# Design review: a nanobody against UPF0225 protein Jden_1581

The target is UPF0225 protein Jden_1581 from Actinomycetes, and the binder is a nanobody; residues are numbered sequentially along each chain as shown.

Target sequence: MTTPANRHLACPCGSSAPYIACCAPFHGHRATPLTPEQLMRSRYSAYTVGDIDYVRDTWHPDTRPDDLTLDDSLVWTRLRILDAPPVTGDTGYVTFRAHWRDGNARGSMTEQSRFVKVDGQWLYELGEVTQRVTT

Starting binder sequence: QVQLQESGGGLVQAGGSLRLSCAASGTTISTYAMGWYRQAPGKQREWVAGIDQYGETKYADFVKGRFTISRDNAKNTVFLQMNSLKPEDTAVYYCNRLPSLQHALKNPWGKGTQVTVSS

Co-folded model of the target and the binder:
């Protein structure tokens, strides 16, 4: 959706802040997400701006796919965080809904994502997915 | 990992019918939304129909009323019943899982199954 040239526009993650003041510092390695929700928002933004390195670097190595390439035909259009309960030790969960467009098709998916903290850094581990196709 | 094999295509006269099948292996598809897509030469791949894990279906406007998507989770298979076929339906048909964010990494497409509708 948003390109790097549009970083003064609202952050794709839906925080209401501009991208340059929200997720761009994480993508530029000037800050590190402090919570699973912050990580989830920054990962979503990375998908939308095409920052595959950030997606890869924030994925737990034991669960990360070997061939990380993004689907250029797919557009992520909206993120909603549905639940982000307080973390328990080094494990946290975020439930989110993301909306997509692929040509003439539109849909959404919901995922409960598990995040684990390893050496002080939150990483995405895995998630349970539910999907819908919309008109 | 996940492998999707489309079959059931062929050559048919306008007004005819075909039933396409999509057999999955390497995963259980019962928890995924699945879709059928098609691509004619020189055109972009376009979505045709979708079915979620609860059995709810949606169709592109151009196929409404002529095609029916269904699933048989016990056989790990999705189907597309195509009736009243038109020459404009000529394309290679593909199935795939619908997008999910953290599985939006490039999904392998199968070889598809050719549908050719003669006038």
């Amino acid at each position: 959706m948003t390109t790097p040239a549009n970083r003064h526009l609202a952050c794709p993650c839906g925080s209401s802040a501009p991208y340059i003041a929200c997720c761009a510092p994480f993508h530029g390695h000037r800050a590190t997400p402090l919570t699973p929700e912050q990580l989830m928002r920054s990962r979503y933004s990375a998908y939308t701006v095409g920052d595959i390195d950030y997606v890869r670097d924030t994925w737990h190595p034991d669960t990360r796919p070997d061939d990380l390439t993004l689907d250029d035909s797919l557009v992520w259009t909206r993120l909603r965080i549905l639940d982000a309960p307080p973390v328990t030790g080094d494990t946290g969960y975020v439930t989110f809904r993301a909306h997509w467009r692929d040509g003439n098709a539109r849909g959404s998916m919901t995922e409960q994502s598990r995040f684990v903290k390893v050496d002080g850094q939150w990483l995405y581990e895995l998630g349970e997915v539910t999907q819908r196709v919309t008109t | 990992q996940v492998q999707l094999q489309e079959s059931g295509g062929g050559l048919v006269q306008a007004g005819g019918s075909l039933r396409l099948s999509c057999a999955a292996s390497g995963t259980t598809i019962s928890t995924y939304a699945m879709g059928w897509y098609r691509q004619a030469p020189g055109k972009q791949r376009e979505w045709v129909a979708g079915i979620d894990q609860y059995g709810e279906t949606k169709y592109a406007d151009f196929v409404k009323g002529r095609f029916t998507i269904s699933r048989d989770n016990a056989k790990n298979t999705v189907f597309l019943q195509m009736n009243s076929l038109k020459p404009e339906d000529t394309a290679v048909y593909y199935c795939n899982r619908l997008p999910s964010l953290q599985h939006a990494l490039k999904n392998p497409w199968g070889k598809g199954t050719q549908v050719t509708v003669s006038s």

Every structure and ranking below is computed, taken from a model's own scoring of the interface; nothing here has been measured.

## 1. P99Y/Q102L

Both changes fall in CDR3 of the binder: proline 99 becomes tyrosine and glutamine 102 becomes leucine. The variant ranks far worse than the starting design, which remains the running best. In that design, P99 sits against target residues L74, W76 and W100, and its backbone hydrogen-bonds to target Q131. Q102 lies among M40, Y47 and Y124 while hydrogen-bonding to R43, E111 and S113. The model finds no reliable placement for the variant, so its new contacts cannot be read. One likely factor is that leucine has no polar group with which to replace the hydrogen bonds of Q102. The two changes came together, so the loss cannot be divided between them.

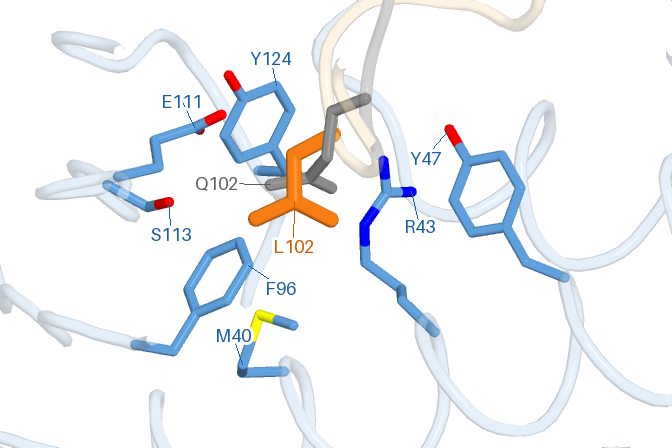
Close-up of Q102L, with the old side chain in gray, the new one in orange and target residues M40, R43, Y47, F96, E111, S113 and Y124 in blue. In every panel, a dashed line is a polar contact in that particular model; the text counts only contacts that most of the models share.

## 2. D52Y/L105I

D52 in CDR2 becomes tyrosine, and L105 in CDR3 becomes isoleucine. This variant is predicted to bind more weakly than the running best, so neither change is kept. D52 starts with only a light touch on target Q131. Y52 does more there, hydrogen-bonding through its side chain to the Q131 backbone and resting against the residue. The other position moves the opposite way: L105 nestles against target P65 and L68, whereas I105 makes only slight contact with D67 and T69. Lost greasy contact at 105 may outweigh the gain at 52, though the pair does not show this directly.

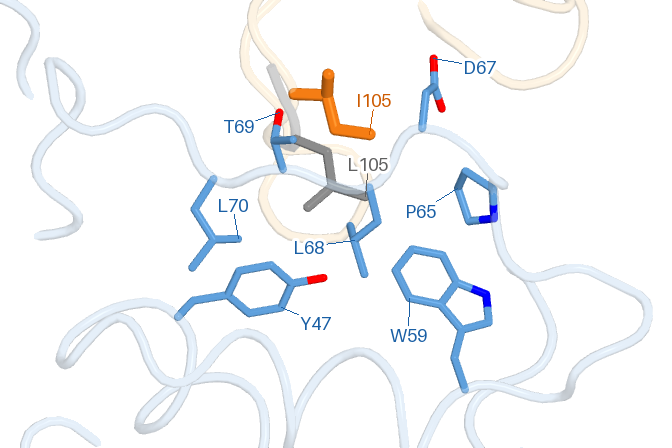
Close-up of L105I, with target residues Y47, W59, P65, D67, L68, T69 and L70.

## 3. H103Q/K106R

Here two CDR3 residues change: histidine 103 to glutamine and lysine 106 to arginine. The variant ranks better and becomes the running best, so Q103 and R106 are carried forward. The contacts shift only modestly. H103 grazes target V129, and Q103 grazes W59 instead. K106 hydrogen-bonds to T69 backbone to backbone; R106 gives up that bond but lays its side chain against T69. Both lysine and arginine are positively charged, and acidic D67 is close by, so keeping the charge probably suits this area. Beyond that, the contacts do not clearly explain the improvement, and neither change can claim it alone.

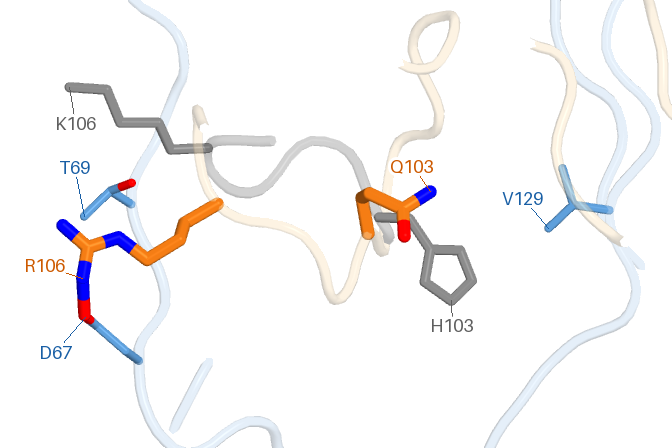
Close-up of K106R and H103Q, with target residues D67, T69 and V129.

## 4. Y54F/L98F

Tyrosine 54 in CDR2 and leucine 98 in CDR3 both become phenylalanine. By the score, this variant is level with the running best, which stays in place. Y54 has only a faint contact with target T130, while F54 settles against T130 and R132. L98 touches V133 and hydrogen-bonds through its backbone to Q131; F98 keeps both contacts and adds W100. Against these gains, framework residue W47 loses its contact with V133. The gains and the loss may roughly cancel, and the result suggests that an aromatic ring is tolerated at both positions, at least in this combination.

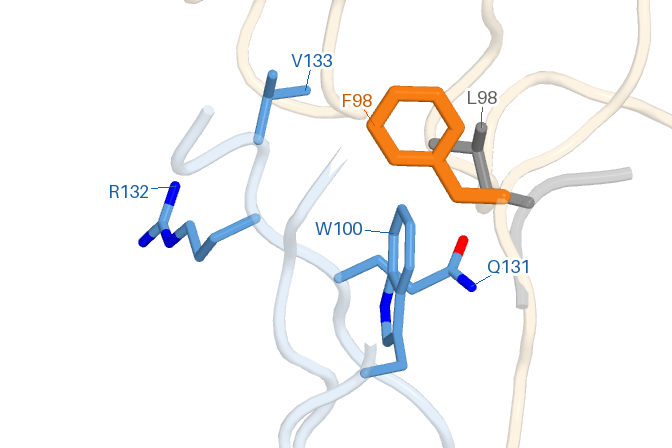
Close-up of L98F, with target residues W100, Q131, R132 and V133.

## 5. L101V/R106N

Both changes are in CDR3: leucine 101 becomes valine, and the recently introduced arginine 106 becomes asparagine. Predicted affinity decreases sharply, and the running best is unchanged. L101 occupies a greasy pocket on the target formed by Y44, Y47, W76, F96 and M109. V101 still reaches all five and even gains a backbone hydrogen bond to Y47. R106 lies against T69, but N106 has only loose contact with D67, L68 and T69. Q103 also picks up a side-chain hydrogen bond to the backbone of G127, which does not rescue the variant. Asparagine lacks arginine's positive charge, a plausible handicap beside D67, while valine is smaller than leucine and may fill the pocket less well. The pair leaves their shares unresolved.

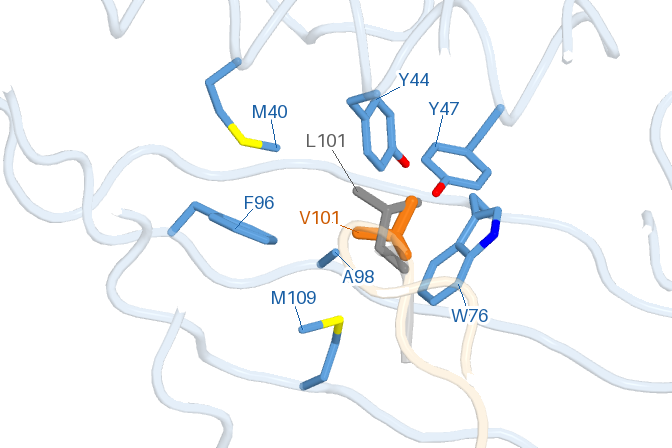
Close-up of L101V, with target residues M40, Y44, Y47, W76, F96, A98 and M109.

## 6. D52E/R106D

Aspartate 52 in CDR2 lengthens to glutamate, and arginine 106 in CDR3 becomes aspartate, which reverses its charge. The variant is inferior by the score, and the running best stands. E52 moves from a light touch on Q131 to contact with V133. D106 has no lasting contact with the target, whereas R106 rested against T69. Nearby, Y32 and A33 now lean on R132, and L98 gains a backbone hydrogen bond to it, but A33 loses its backbone bond and its contact with Q131, and W47 loses V133. Placing a negative charge near acidic D67 is a likely part of the problem, although the change at 52 may also contribute.

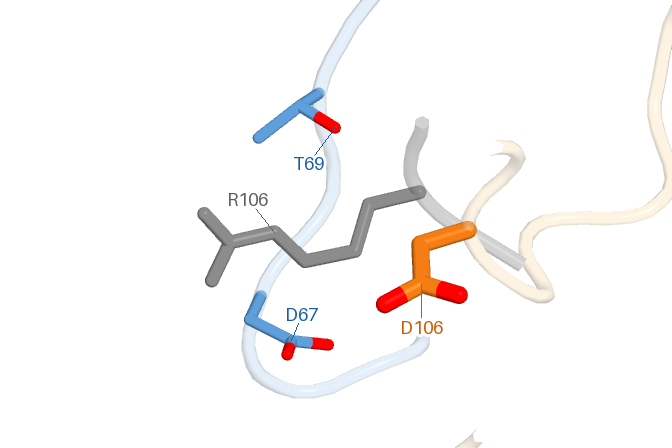
Close-up of R106D, with target residues D67 and T69.

## 7. Y59N/Q102N

Tyrosine 59 in CDR2 and glutamine 102 in CDR3 are both replaced by asparagine. The variant ranks about the same as the running best, which is retained. Position 59 hardly matters to the contacts: tyrosine and asparagine alike just brush target T135. At 102, glutamine touches M40 and Y124 and hydrogen-bonds to R43, E111 and S113. The shorter asparagine keeps its bonds to R43 and E111, exchanges S113 for Y47, and rests against E111 and Y124. Asparagine carries the same amide group as glutamine, which probably explains why this polar site accepts the swap.

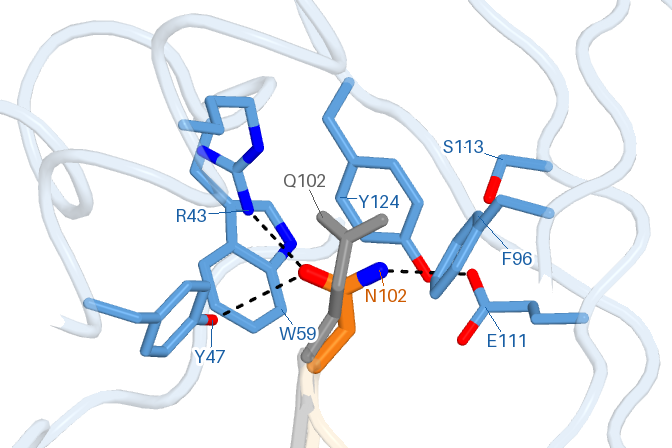
Close-up of Q102N, with target residues R43, Y47, W59, F96, E111, S113 and Y124.

## 8. A33H/N107Y

Alanine 33 in CDR1 becomes histidine, and asparagine 107, near the end of CDR3, becomes tyrosine. Together they are predicted to destabilize the complex badly, and the running best does not move. A33 lies against target Q131 and hydrogen-bonds to it through its backbone. H33 loses both contacts and leans on R132 instead. Position 107 has no lasting target contact before or after. The disturbance spreads: L98 loses its backbone bond to Q131, and W47 and K58 lose V133. R106 gains salt bridges with D71 and D102, and K58 reaches T134, yet none of this compensates. Histidine is much bulkier than alanine and may crowd the tight contact with Q131.

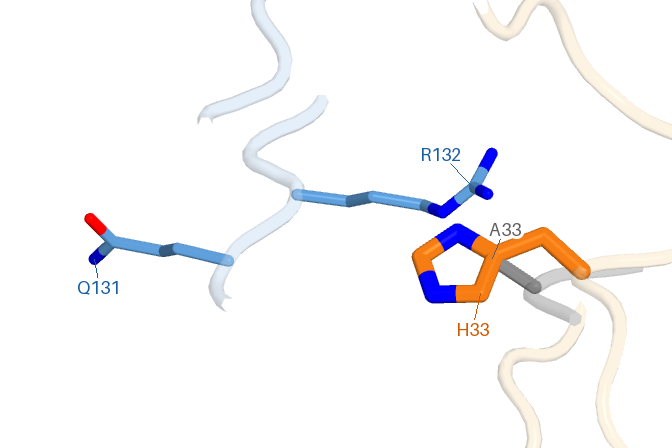
Close-up of A33H, with target residues Q131 and R132.

## 9. A33T/L98S

Alanine 33 in CDR1 becomes threonine, and leucine 98 in CDR3 becomes serine. The variant ranks worse, leaving the running best as it was. T33 preserves what A33 had, both the contact with Q131 and the backbone hydrogen bond to it. S98 also keeps its backbone bond to Q131 but no longer touches V133. Elsewhere, W47 loses its backbone bond to N104, while R106 gains a salt bridge with D71. Serine is small and polar, so it offers V133 little greasy surface; that fits the lower ranking, though T33 cannot be cleared of blame.

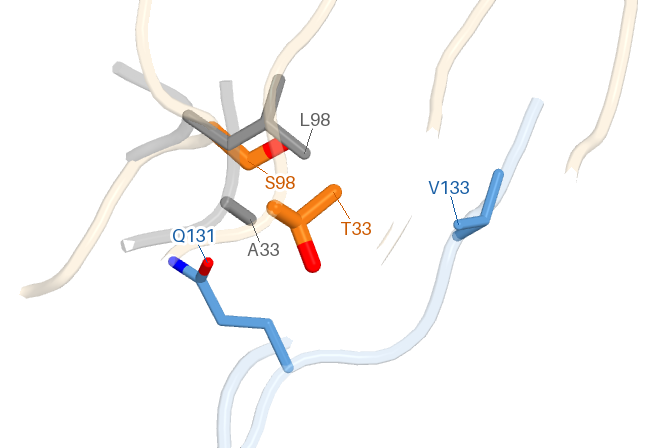
Close-up of A33T and L98S, with target residues Q131 and V133.

## 10. Y59K/L101V

Tyrosine 59 in CDR2 becomes lysine, and valine is tried again at position 101 in CDR3, this time with R106 intact. The variant is predicted to bind more weakly than the running best, which is kept. K59 drops the slight contact with T135. V101 still touches Y44, Y47, W76, F96 and M109, just as leucine does. Around it, Q102 gains backbone hydrogen bonds to R43 and Y47 but loses its bond to E111, A33 loses its backbone bond to Q131, and R106 pairs with D71. As before, valine's smaller size may fill the pocket less fully, but its partner change again prevents a firm verdict.

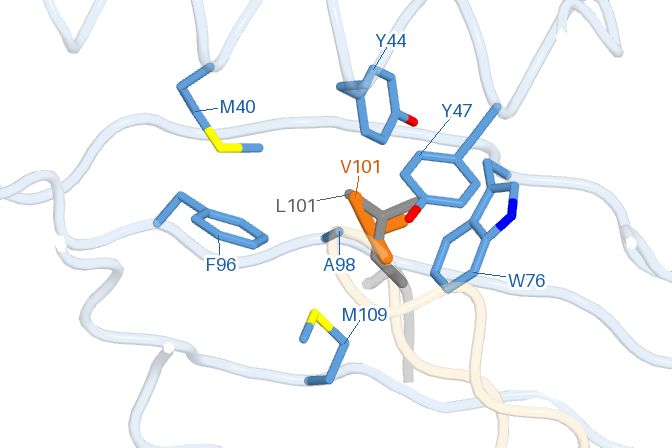
Close-up of L101V, with target residues M40, Y44, Y47, W76, F96, A98 and M109.

## 11. Y54W/P99S

Tyrosine 54 in CDR2 becomes tryptophan, and proline 99 in CDR3 becomes serine. The outcome is a large drop in predicted affinity, so both original residues stay. Y54 only skims T130, whereas P99 sits against L74, W76 and W100 and hydrogen-bonds to Q131 through its backbone. The model does not place this variant reliably, so there are no trustworthy new contacts to compare. Serine is smaller and more polar than proline, a poor match for two tryptophans and a leucine, but tryptophan's bulk at 54 could be equally responsible.

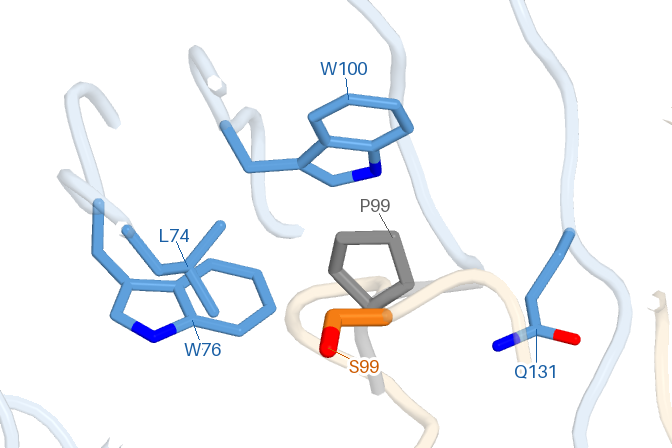
Close-up of P99S, with the variant laid onto the earlier design's pose and target residues L74, W76, W100 and Q131 shown.

## 12. L101M/Q102Y

Two neighbors in CDR3 change: leucine 101 to methionine and glutamine 102 to tyrosine. The variant ranks far worse, and the running best persists. M101 retains every pocket contact of L101, with Y44, Y47, W76, F96 and M109, and adds a backbone hydrogen bond to Y47. The visible damage is next door. Q102 hydrogen-bonds to R43, E111 and S113, and Y102 makes none of those bonds, lying instead against W59, Y124 and L126. Losing the amide's polar pairing is the likeliest cause, though methionine's effect is not isolated.

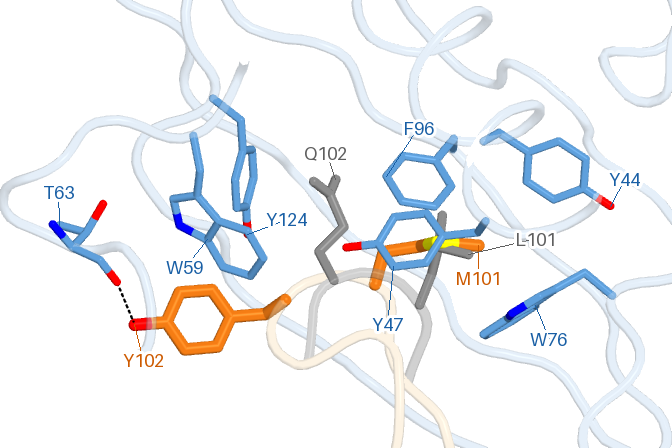
Close-up of Q102Y and L101M, with target residues Y44, Y47, W59, T63, W76, F96 and Y124.

## 13. K58W/P99T

Lysine 58 in CDR2 becomes tryptophan, and proline 99 in CDR3 becomes threonine. This variant ranks worse than the running best, which remains in use. W58 covers more of the target than K58 did, touching Q131 and R132 as well as V133. T99 keeps P99's contacts with L74, W76 and W100 and its backbone bond to Q131. R106 even gains salt bridges with D71 and D102, and L105 reaches L70. On the other side, A33 and L98 both lose their backbone bonds to Q131, and L98 loses V133. Tryptophan's bulk may displace these neighbors, but the contacts do not settle the matter.

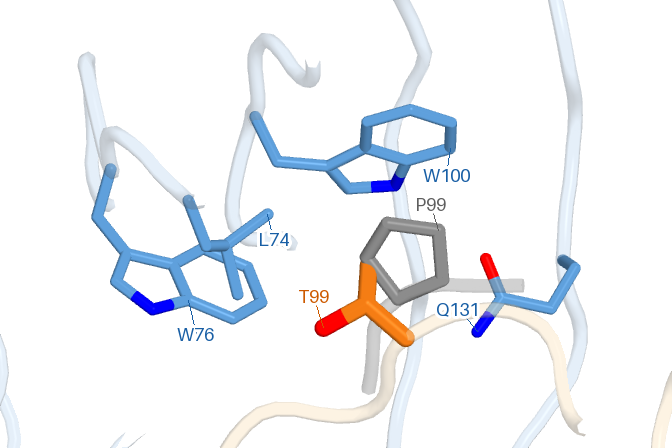
Close-up of P99T, with target residues L74, W76, W100 and Q131.

## 14. K58L/Y59H

Adjacent CDR2 residues change, lysine 58 to leucine and tyrosine 59 to histidine. The pair is inferior by the score, and neither is adopted. L58 touches V133 just as K58 does. H59 has no lasting contact, but Y59 had only a trace of one with T135. The one notable loss is the backbone hydrogen bond from A33 to Q131. Leucine removes lysine's positive charge, which may matter, but these contacts give no clear reason for the result.

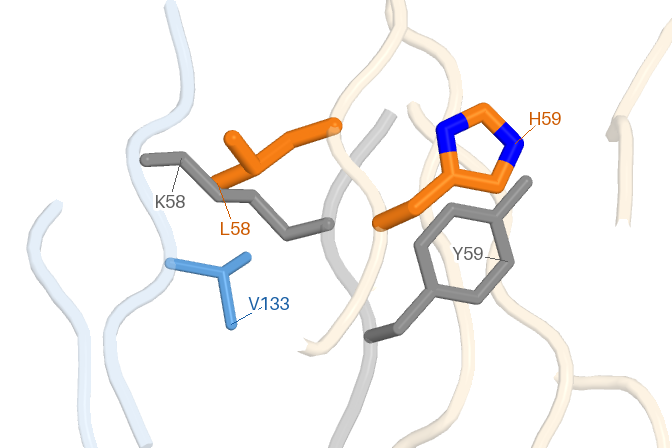
Close-up of K58L and Y59H, with target residue V133.

## 15. A33G/A104G

Two alanines become glycine, one at position 33 in CDR1 and the other at 104 in CDR3. The variant is superior by the score and is the new running best, so G33 and G104 join Q103 and R106. G33 keeps the backbone hydrogen bond to Q131 but not the side-chain contact. G104 loses a marginal touch on P65. Improvements appear elsewhere: Q103 hydrogen-bonds to Y124 and rests against G127, and R106 forms a salt bridge with D71. P99, however, loses its backbone bond to Q131. Glycine's small size may let the loops settle more favorably, but which of the two matters is unknown.

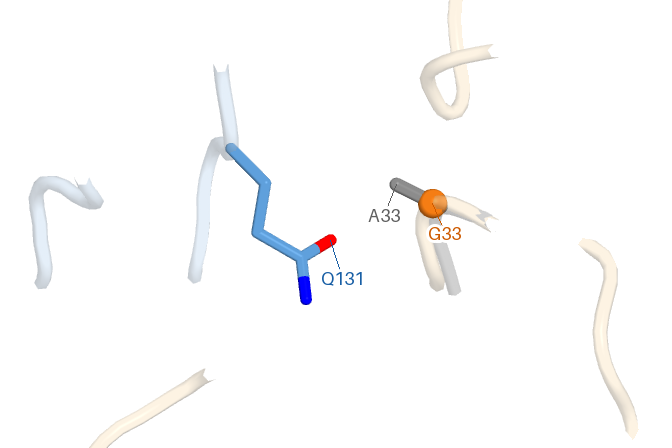
Close-up of A33G, with target residue Q131.

## 16. G33R/K58R

The new glycine 33 in CDR1 becomes arginine, as does lysine 58 in CDR2. Predicted affinity falls heavily, and the running best holds. R33 rests against Q131 but loses the backbone hydrogen bond that glycine makes to it. R58 maintains the contact with V133 and the positive charge of lysine. The bulk of arginine at 33 is therefore the more suspicious feature, in line with the poor showing of histidine there, although the pairing stops short of proof.

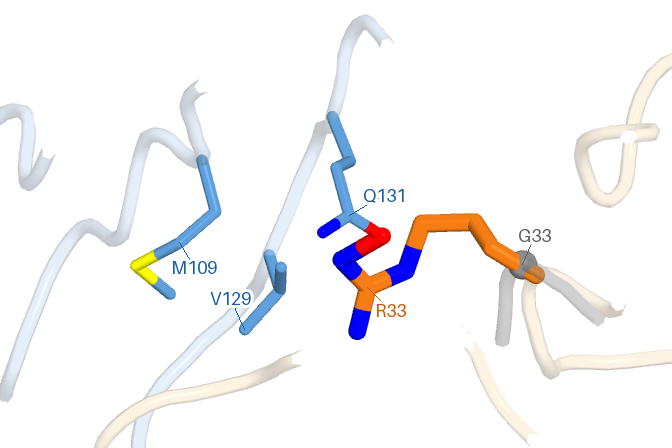
Close-up of G33R, with target residues M109, V129 and Q131.

## 17. L101N/Q102Y

In CDR3, leucine 101 becomes asparagine and glutamine 102 becomes tyrosine. The variant is predicted to bind far more weakly, and the running best is untouched. L101 fills the pocket of Y44, Y47, W76, F96 and M109. Q102 touches M40, Y47, E111 and Y124 and hydrogen-bonds to R43, E111 and S113. No dependable pose emerges for the variant, so what replaces these contacts is unknown. Polar asparagine is a poor chemical match for a greasy pocket, and tyrosine lacks glutamine's amide; either or both could explain the fall.

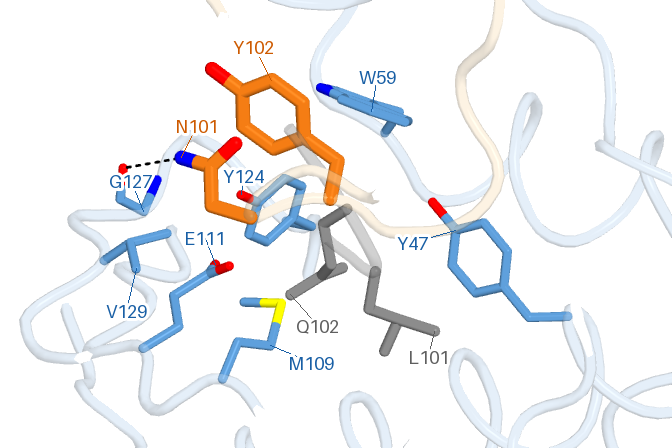
Close-up of Q102Y and L101N, with target residues Y47, W59, M109, E111, Y124, G127 and V129.

## 18. Q53T/Y54F

Glutamine 53 and tyrosine 54, side by side in CDR2, become threonine and phenylalanine. The variant ranks better and takes over as the running best, with both changes kept. Q53 uses its side chain to hydrogen-bond to the backbone of V129. T53 instead bonds to the Q131 backbone through both its side chain and its own backbone, and it touches T130. F54 replaces a faint contact with T130 by firmer ones with T130 and R132. Nearby, D52 and E56 each form a salt bridge with R132. Those opposite charges plausibly help, but the separate contributions of T53 and F54 are not resolved.

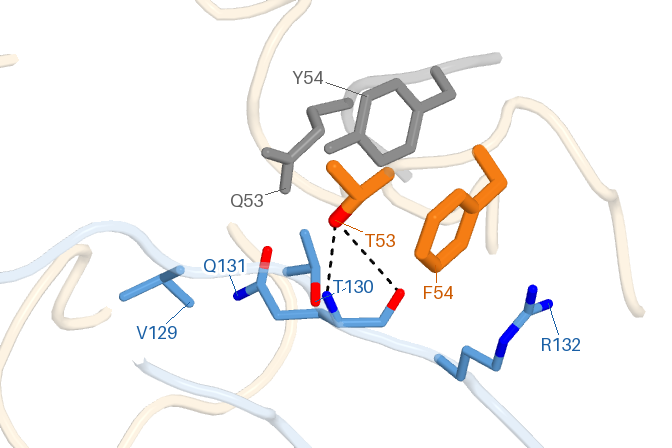
Close-up of Q53T and Y54F, with target residues V129, T130, Q131 and R132.

## The final design

The best design overall is this last variant, which carries A33G, Q53T, Y54F, H103Q, A104G and K106R. It ranks far better than the starting design, and the model is confident of its interface.

Final binder sequence: QVQLQESGGGLVQAGGSLRLSCAASGTTISTYGMGWYRQAPGKQREWVAGIDTFGETKYADFVKGRFTISRDNAKNTVFLQMNSLKPEDTAVYYCNRLPSLQQGLRNPWGKGTQVTVSS

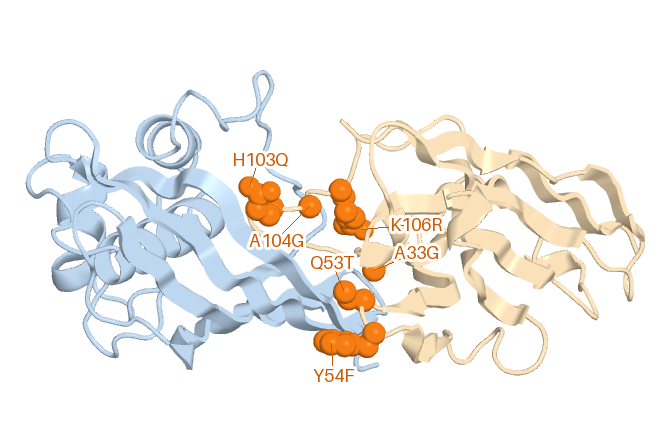
The whole final complex, with the target in pale blue, the binder in pale orange and the side chains that differ from the start as orange spheres.

## What this target wants from a binder

The predictions favor a CDR3 that carries the core of the interface. Position 101 faces the greasy pocket of Y44, Y47, W76, F96 and M109, and leucine is the best residue tried; valine, methionine and asparagine all appear in losing pairs. Next to it, position 102 wants an amide that can hydrogen-bond to R43 and E111. Glutamine serves well and asparagine holds level, while every variant with leucine or tyrosine there ranks far worse. Proline at 99 suits L74 and W100, and no variant that replaces it keeps pace, though each carried a second change.

At 106, a positive charge is favored near D71 and D102. Arginine forms salt bridges to both in the final design, and the variants with asparagine or aspartate lose ground. Those bridges are not enough by themselves, since they also appear in losing variants. At 98, a greasy side chain beside V133 looks sensible: leucine and phenylalanine hold up, while serine appears in a weaker pair.

Position 33 favors a very small residue whose backbone can bond to Q131; histidine and arginine there accompany large losses. In CDR2, threonine at 53 and phenylalanine at 54 work as a pair along T130 to R132, with acidic D52 and E56 engaging R132. Lysine at 58 is best left alone, as no replacement tried there helps.

The predictions therefore advise against bulk at 33, greasy or large aromatic side chains at 102, polar ones at 101, and loss of positive charge at 106. Because all these changes were tested in pairs, each lesson is a strong hint at most, and testing them singly would sharpen it.